# Shaping a nanobody against a bacterial response regulator receiver

The target was a bacterial response regulator receiver.

Target sequence: MRKKEDKKRILIVDDDPAILDALRIVLEMEGYEVITLSSTDKIYKEVRSRKPSLILLDIWLPGGIDGTEVTRFIKAQEDLSHISVILISAVSNIRKMFKNSHADDFLAKPFDIDDVIEKANKYL

Starting nanobody, numbered sequentially along its chain: QVQLVESGGGLVQAGGSLRLSCAASGFGFGPTFVAWYRQAPGKEREWVAAIYAQALDIKYADSVKGRFTISRDNAKNTVYLQMNSLKPEDTAVYYCYVFDDGSYWGQGTQVTVSA

A model of the two together, with the target as the first chain:
Amino acid sequence: MRKKEDKKRILIVDDDPAILDALRIVLEMEGYEVITLSSTDKIYKEVRSRKPSLILLDIWLPGGIDGTEVTRFIKAQEDLSHISVILISAVSNIRKMFKNSHADDFLAKPFDIDDVIEKANKYL
Amino acid sequence: QVQLVESGGGLVQAGGSLRLSCAASGFGFGPTFVAWYRQAPGKEREWVAAIYAQALDIKYADSVKGRFTISRDNAKNTVYLQMNSLKPEDTAVYYCYVFDDGSYWGQGTQVTVSA
């Protein structure tokens, strides 16, 4: 019975509902609690109220929000800087954007669901 | 190119059974995540059942637990949804969904459950 009494919580931010469902279902099977957001307008509210231990964050968010800027803001807050952030992107320069973002890791699209599980296990 | 073809839908009386198939082609040894969704008229598409990691992990929506069984045959690259004890509220178009290196949807198969 893995982590039943003290489940680690993952926040996933992506604008594709089917991807959010797939990631949620699989990570829940792995014993994690999962929160999904399809938009950016509540991301900081959810982070502070739900206190995830890991955020999976698309770099290109709805409304032109840059996921690297979200990451830098989170890492600059003393009460949030402990949260692991993994950036997700299809852009060819993701490695450069990752270096400048203070994120803990990245996933290039297209990715395998097994890669997501591996990253979650590594950081939680 | 990935293609998903659902089959096995039809008209059945309440309490009856149907077996849906989703045959997949155009990718290597079986996708790691396969799900069934359904969409009733005028409603949003909803998740029904999922199978991951060659049947190591299976999950069902609460509304179908104990009645539906998802399974896969990797040799045929096919996923099944066995639907037992069908109810009129199970009436919907059923879609196969695969996540591999991206999202792939089938075109759906109609299931109609008469009272």

All structures and binding outcomes here were predicted by computer rather than measured in a lab.

## CDR3 and the target loop

The first candidate carried D101A, replacing a CDR3 aspartate that rested against target P110. The predicted complex was likely tighter than with the starting design, and this became the running best. The alanine only grazed target P110, F111 and D112, so the benefit may have come from removing a negative charge near the acidic D112.

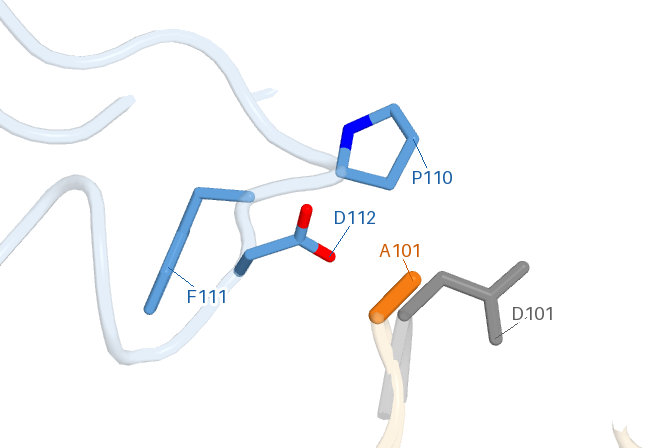
D101A beside target P110, F111 and D112, with the old side chain in gray, the new one in orange and target residues in blue. Each close-up shows one of several predicted models, with close polar atoms joined by dashes; the text goes by what most predictions agree on, which may be fewer bonds.

## CDR1, CDR2 and the target helices

F33W enlarged a CDR1 phenylalanine that lay against target A22, I25, V26 and I113. Predicted binding worsened sharply. The binder could not be placed reliably, which suggests that this hydrophobic patch had no room for tryptophan.

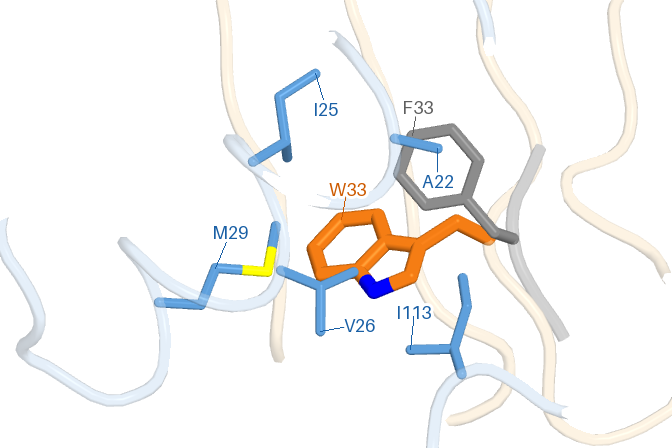
F33W overlaid on the earlier design's pose, with target A22, I25, V26, M29 and I113.

The next candidate combined T32N in CDR1 with Q54R, D57K and I58T in CDR2. Binder T32 and Q54 had no steady contacts, while D57 leaned on target M29 and I58 brushed it. Computationally, this binder bound favorably compared with the running best, and all four substitutions were kept.

N32 hydrogen-bonded to target D114, and R54 formed a salt bridge with the same residue. K57 stayed against target M29 and paired with E30, while T58 remained peripheral. Positive charge plausibly suited these acidic residues, though no single substitution can take the credit.

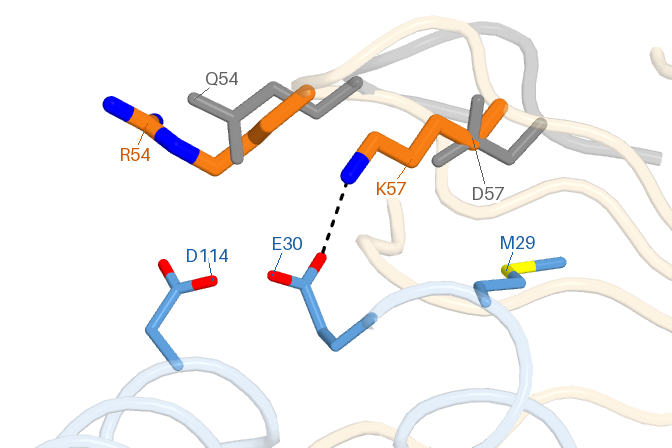
D57K and Q54R with target M29, E30 and D114.

## The aromatic residues and their neighbors

Y97W replaced the CDR3 tyrosine that sat on target A18. The modelled complex was likely far looser than with the running best. The tryptophan reached target A22 as well as A18, and binder F33 picked up target M29. However, binder A50 lost target I25, and binder D100 came close to the like charge of target D112. The larger ring may have nudged the whole interface out of register.

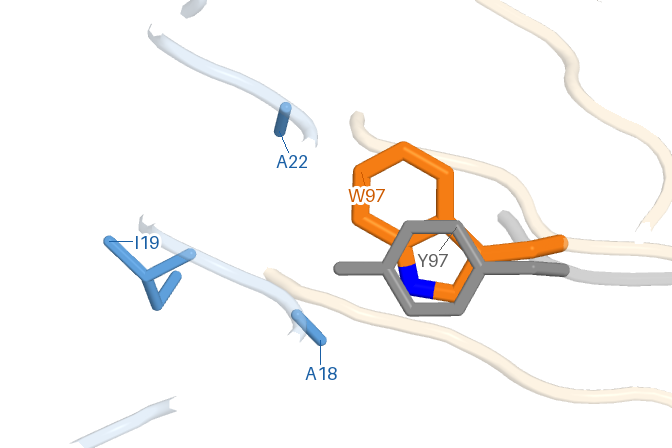
Y97W with target A18, I19 and A22.

F33N put a small polar amide in place of the ring covering target A22, I25 and V26. Binding was predicted to worsen greatly, and no dependable binding mode emerged. Asparagine probably covered too little of a patch whose side chains offer no hydrogen bonds.

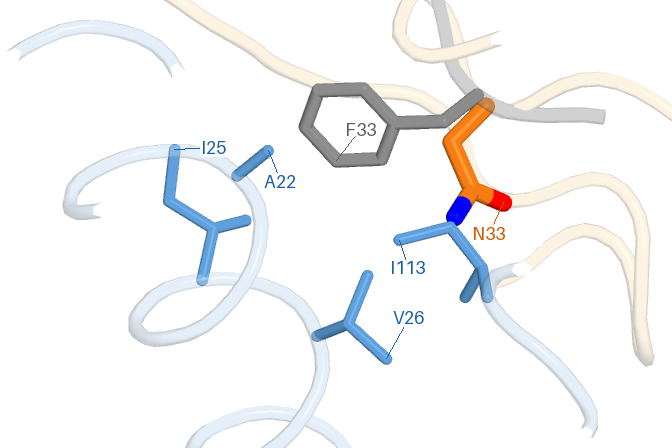
F33N overlaid on the earlier design's pose, with target A22, I25, V26 and I113.

Y52W, K59L, F99L and S103R came together. In CDR2, Y52 had touched target M29, I113 and I117 and hydrogen-bonded to D114, while K59 lay along target I25 and formed a salt bridge with E28. In CDR3, F99 met target I19, F111 and I113, and S103 skimmed target D16 and I19. Computationally, this candidate bound very unfavorably compared with the running best. Its placement was uncertain, so the contacts could not identify a cause, although leucine cannot preserve a salt bridge.

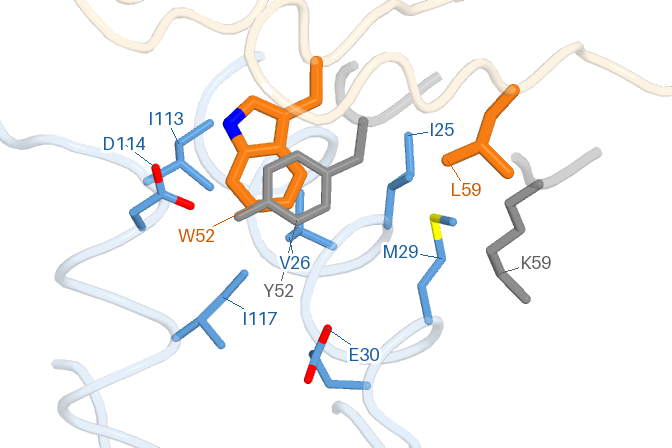
Y52W and K59L with target I25, V26, M29, E30, I113, D114 and I117.

F33L swapped the ring over target A22, I25 and V26 for a smaller hydrophobic side chain. The predicted complex was likely much looser than with the running best. Leucine retained target A22 and V26 but lost I25, while binder F99 gained target A22. Hydrophobicity alone was apparently insufficient without phenylalanine's reach and flat shape.

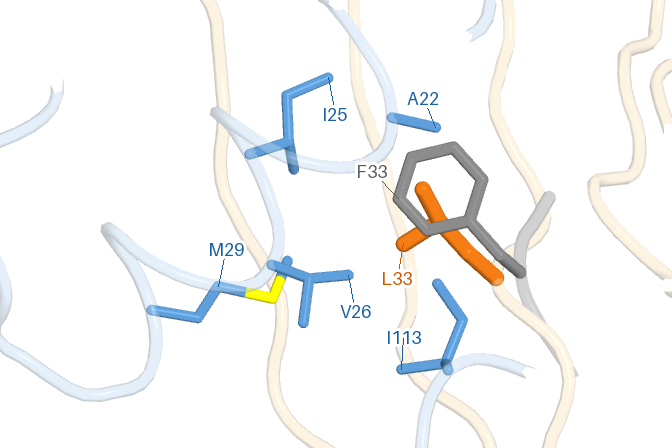
F33L with target A22, I25, V26, M29 and I113.

Another candidate joined F33I, A50P, F99I and S103H. Binder F33 and CDR2's A50 had shared target I25, while F99 and, faintly, S103 shared target I19. Computed binding worsened steeply, leaving no trustworthy picture of the contacts. Losing both rings could have been responsible, as could proline's constraint on the backbone.

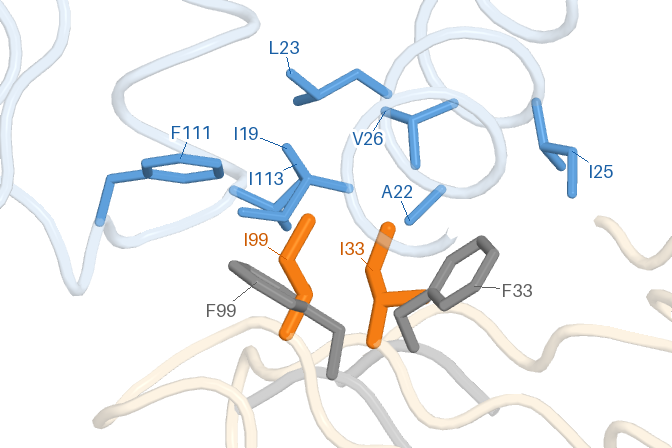
F33I and F99I with target I19, A22, L23, I25, V26, F111 and I113.

Y97R exchanged the tyrosine on target A18 for a flexible, charged side chain. In the calculations, it bound far less favorably than the running best. The model could not settle on an orientation, perhaps because arginine made a poor partner for a small nonpolar surface.

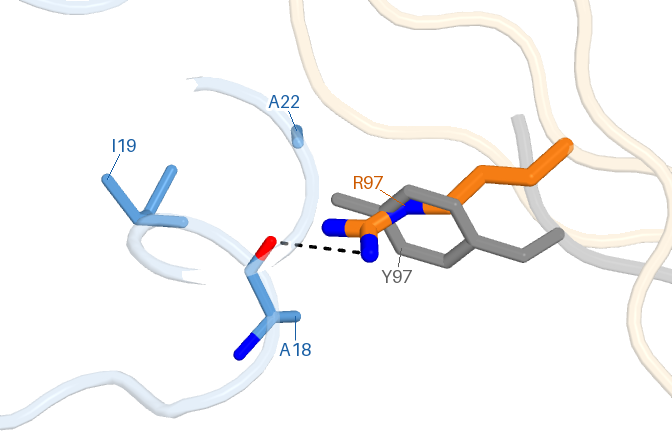
Y97R with target A18, I19 and A22.

F99I, on its own, removed the ring that met target I19, F111 and I113. The modelled complex was likely looser than with the running best. Isoleucine kept target I113 and found A22, but gave up I19 and F111. The branched side chain seemed too short to span the target's helix and loop.

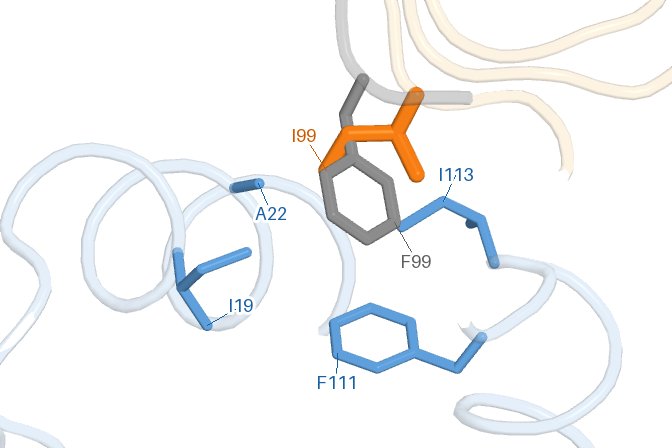
F99I with target I19, A22, F111 and I113.

Next came Y52F, K57S, F99L and S103P. Binder Y52 and K57 had made polar links to target D114 and E30, respectively, while F99 and S103 lay by target I19. Predicted binding worsened markedly. F52 lost target D114 and I113, S57 lost the salt bridge, L99 traded target I19 for A22, and P103 merely brushed target D16. The missing polar links may have contributed, but the effects could not be separated.

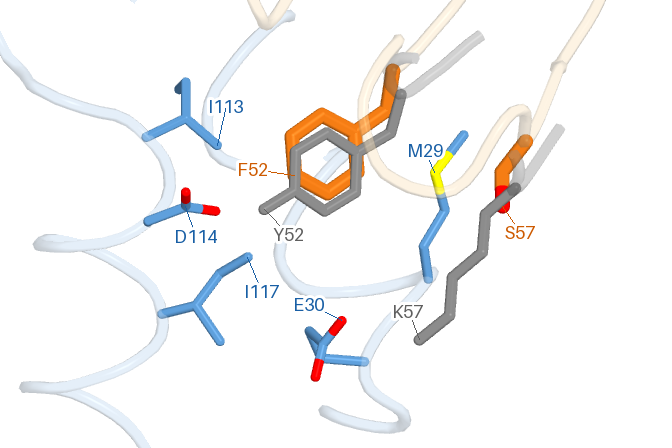
Y52F and K57S with target M29, E30, I113, D114 and I117.

F33L, Y97D, F99I and S103T altered the rings lining the target helix from A18 to V26, plus the serine near target D16. Computationally, this binder compared very unfavorably with the running best. It had no reliable docked position, consistent with the earlier costs of F33L and F99I individually.

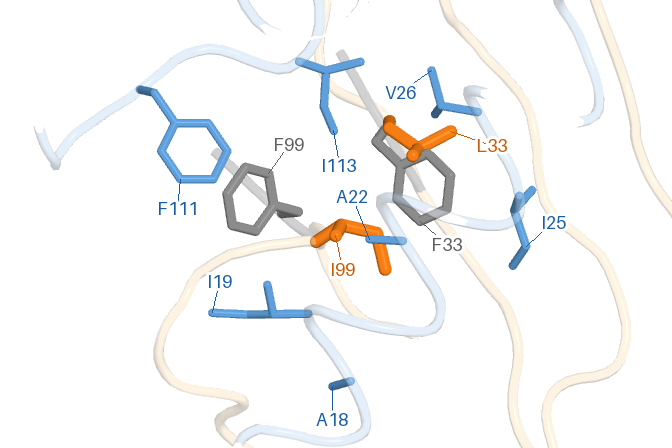
F99I and F33L overlaid on the earlier design's pose, with target A18, I19, A22, I25, V26, F111 and I113.

N32I, Y52S, R54S and F99L changed the binder's polar partners for target D114, along with the ring beside target F111. The predicted complex was likely far looser than with the running best. Its geometry was unresolved, but dismantling the network around D114 while shrinking hydrophobic side chains is a plausible explanation.

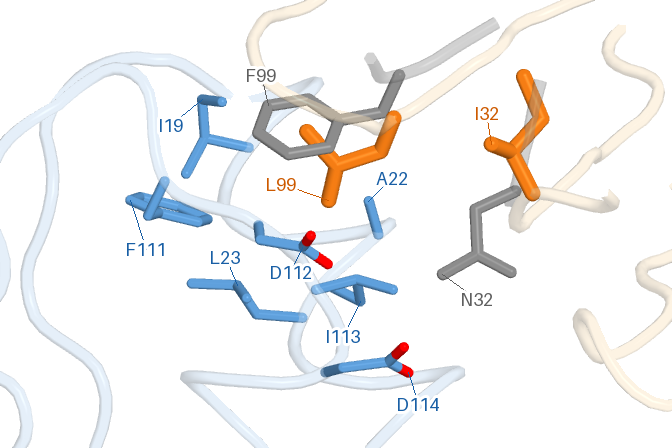
F99L and N32I with target I19, A22, L23, F111, D112, I113 and D114.

A50L added bulk where a binder alanine met target I25. Modelled binding worsened severely, and no convincing arrangement was found. The space probably fitted a methyl group and little more.

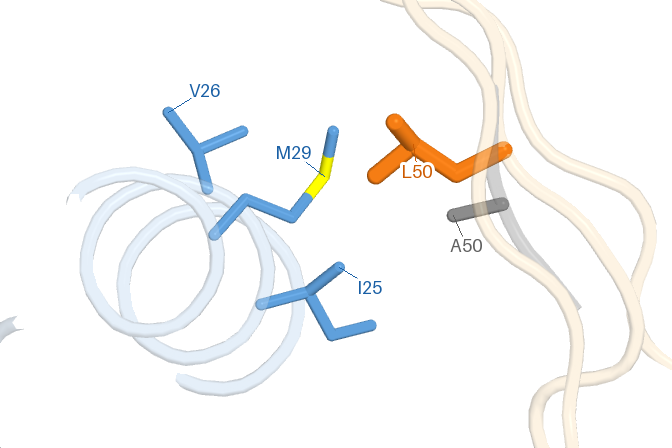
A50L with target I25, V26 and M29.

## CDR2 and CDR3 beside the target's acidic residues

S103Q lengthened the CDR3 serine that lightly touched target D16 and I19. Computationally, it bound favorably compared with the running best, and it was carried forward. Glutamine hydrogen-bonded to target D16 and settled against I19. Its reach and polar tip apparently outweighed a new approach between the negative charges of binder D100 and target D112.

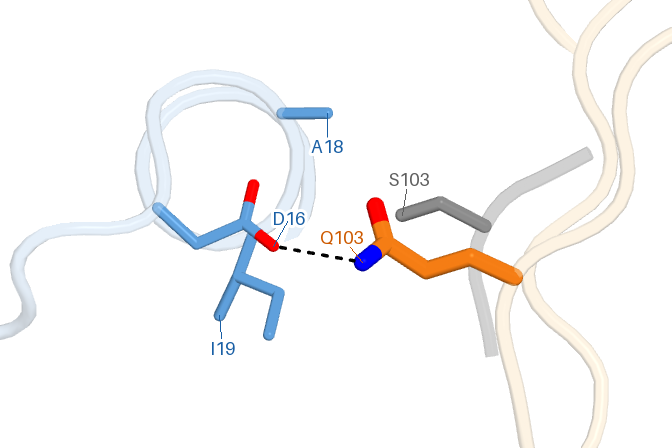
S103Q with target D16, A18 and I19.

K59W replaced the lysine that ran along target I25 and paired with E28. The computed complex was likely looser than with the running best. Tryptophan contacted target I25 and M29, and framework Y37 gained target A18, but the E28 salt bridge disappeared. Binder K57 also lost its bridge to target E30, Q103 its hydrogen bond to target D16, and A50 its contact with target I25. The added nonpolar contact seemingly could not repay those losses.

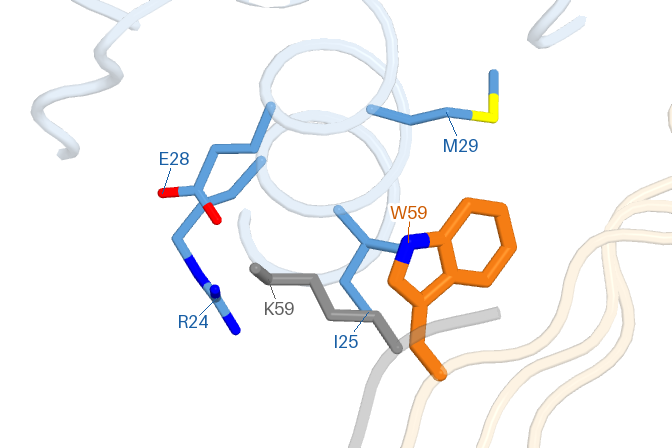
K59W with target R24, I25, E28 and M29.

G102A added a methyl group to a CDR3 glycine that grazed target P110 and F111. Predicted binding held, and the substitution was not kept. Alanine made no steady contact, suggesting that this position contributed little.

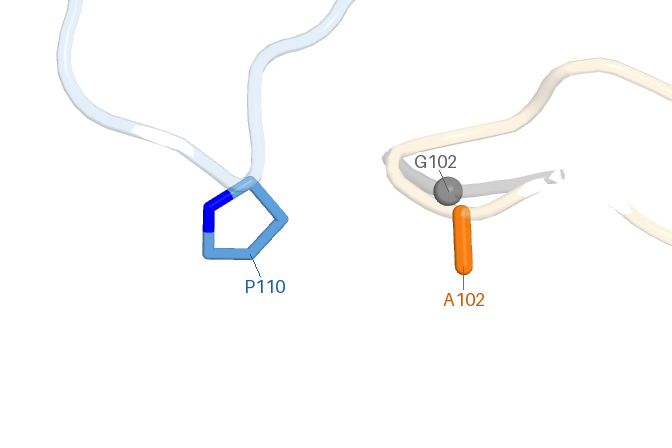
G102A beside target P110.

Y52I removed the tyrosine that touched target M29, I113 and I117 and hydrogen-bonded to D114. Computationally, it bound comparably to the running best, which kept its tyrosine. Isoleucine contacted target V26, M29 and I113, while binder N32, K59 and F99 gained target I113, M29 and D112, respectively. These adjustments may have offset the lost hydrogen bond and I117 contact.

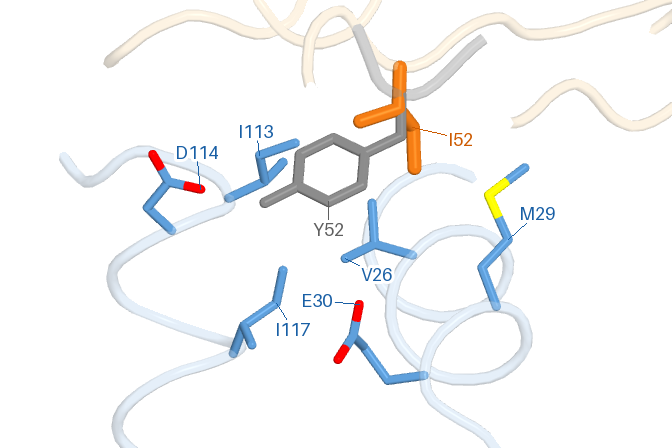
Y52I with target V26, M29, E30, I113, D114 and I117.

Q103Y put a ring in place of the glutamine that engaged target D16 and I19. The predicted complex was likely looser than with the running best. Tyrosine kept I19 but made no hydrogen bond to D16, supporting the idea that glutamine's well-placed amide mattered.

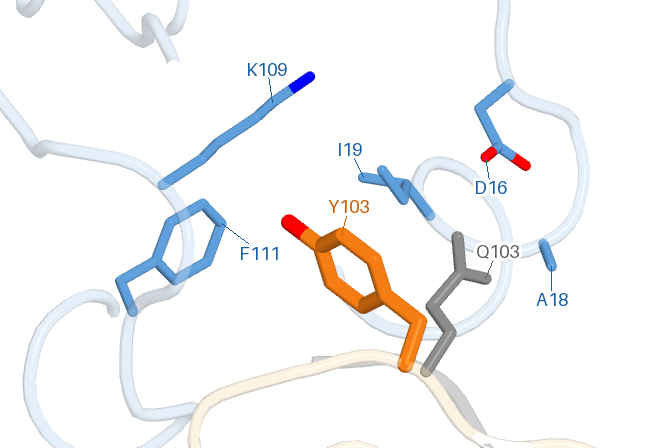
Q103Y with target D16, A18, I19, K109 and F111.

## The whole interface

The overall best design carried T32N, Q54R, D57K, I58T, D101A and S103Q. It was predicted to bind far better than the starting nanobody, with moderate confidence in the modelled interface.

Final sequence: QVQLVESGGGLVQAGGSLRLSCAASGFGFGPNFVAWYRQAPGKEREWVAAIYARALKTKYADSVKGRFTISRDNAKNTVYLQMNSLKPEDTAVYYCYVFDAGQYWGQGTQVTVSA

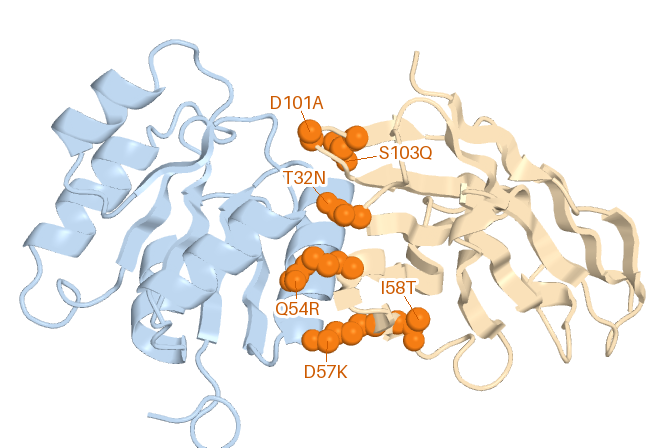
The final complex, with the target in pale blue, the binder in pale orange and side chains that differ from the start as orange spheres.

Against this target, the predictions favored a closely fitted hydrophobic center. That meant binder F33 over target A22, I25 and V26, Y97 on target A18, and F99 against target F111 and I113, with a small A50 beside target I25. Every single substitution tried at those positions was unfavorable, whereas position 52 accepted either tyrosine or isoleucine. Framework Y37 and W47 contacted target D21 and I25, respectively, but were never varied.

Around that center, the predictions favored partners for the target's acidic residues: binder K59 for E28, Q103 for D16 and, as a group, N32 and R54 for D114 with K57 for E30. They also preferred alanine to aspartate at binder position 101. They argued against resizing the central rings, crowding position 50, or trading a well-placed salt bridge or hydrogen bond for aromatic bulk.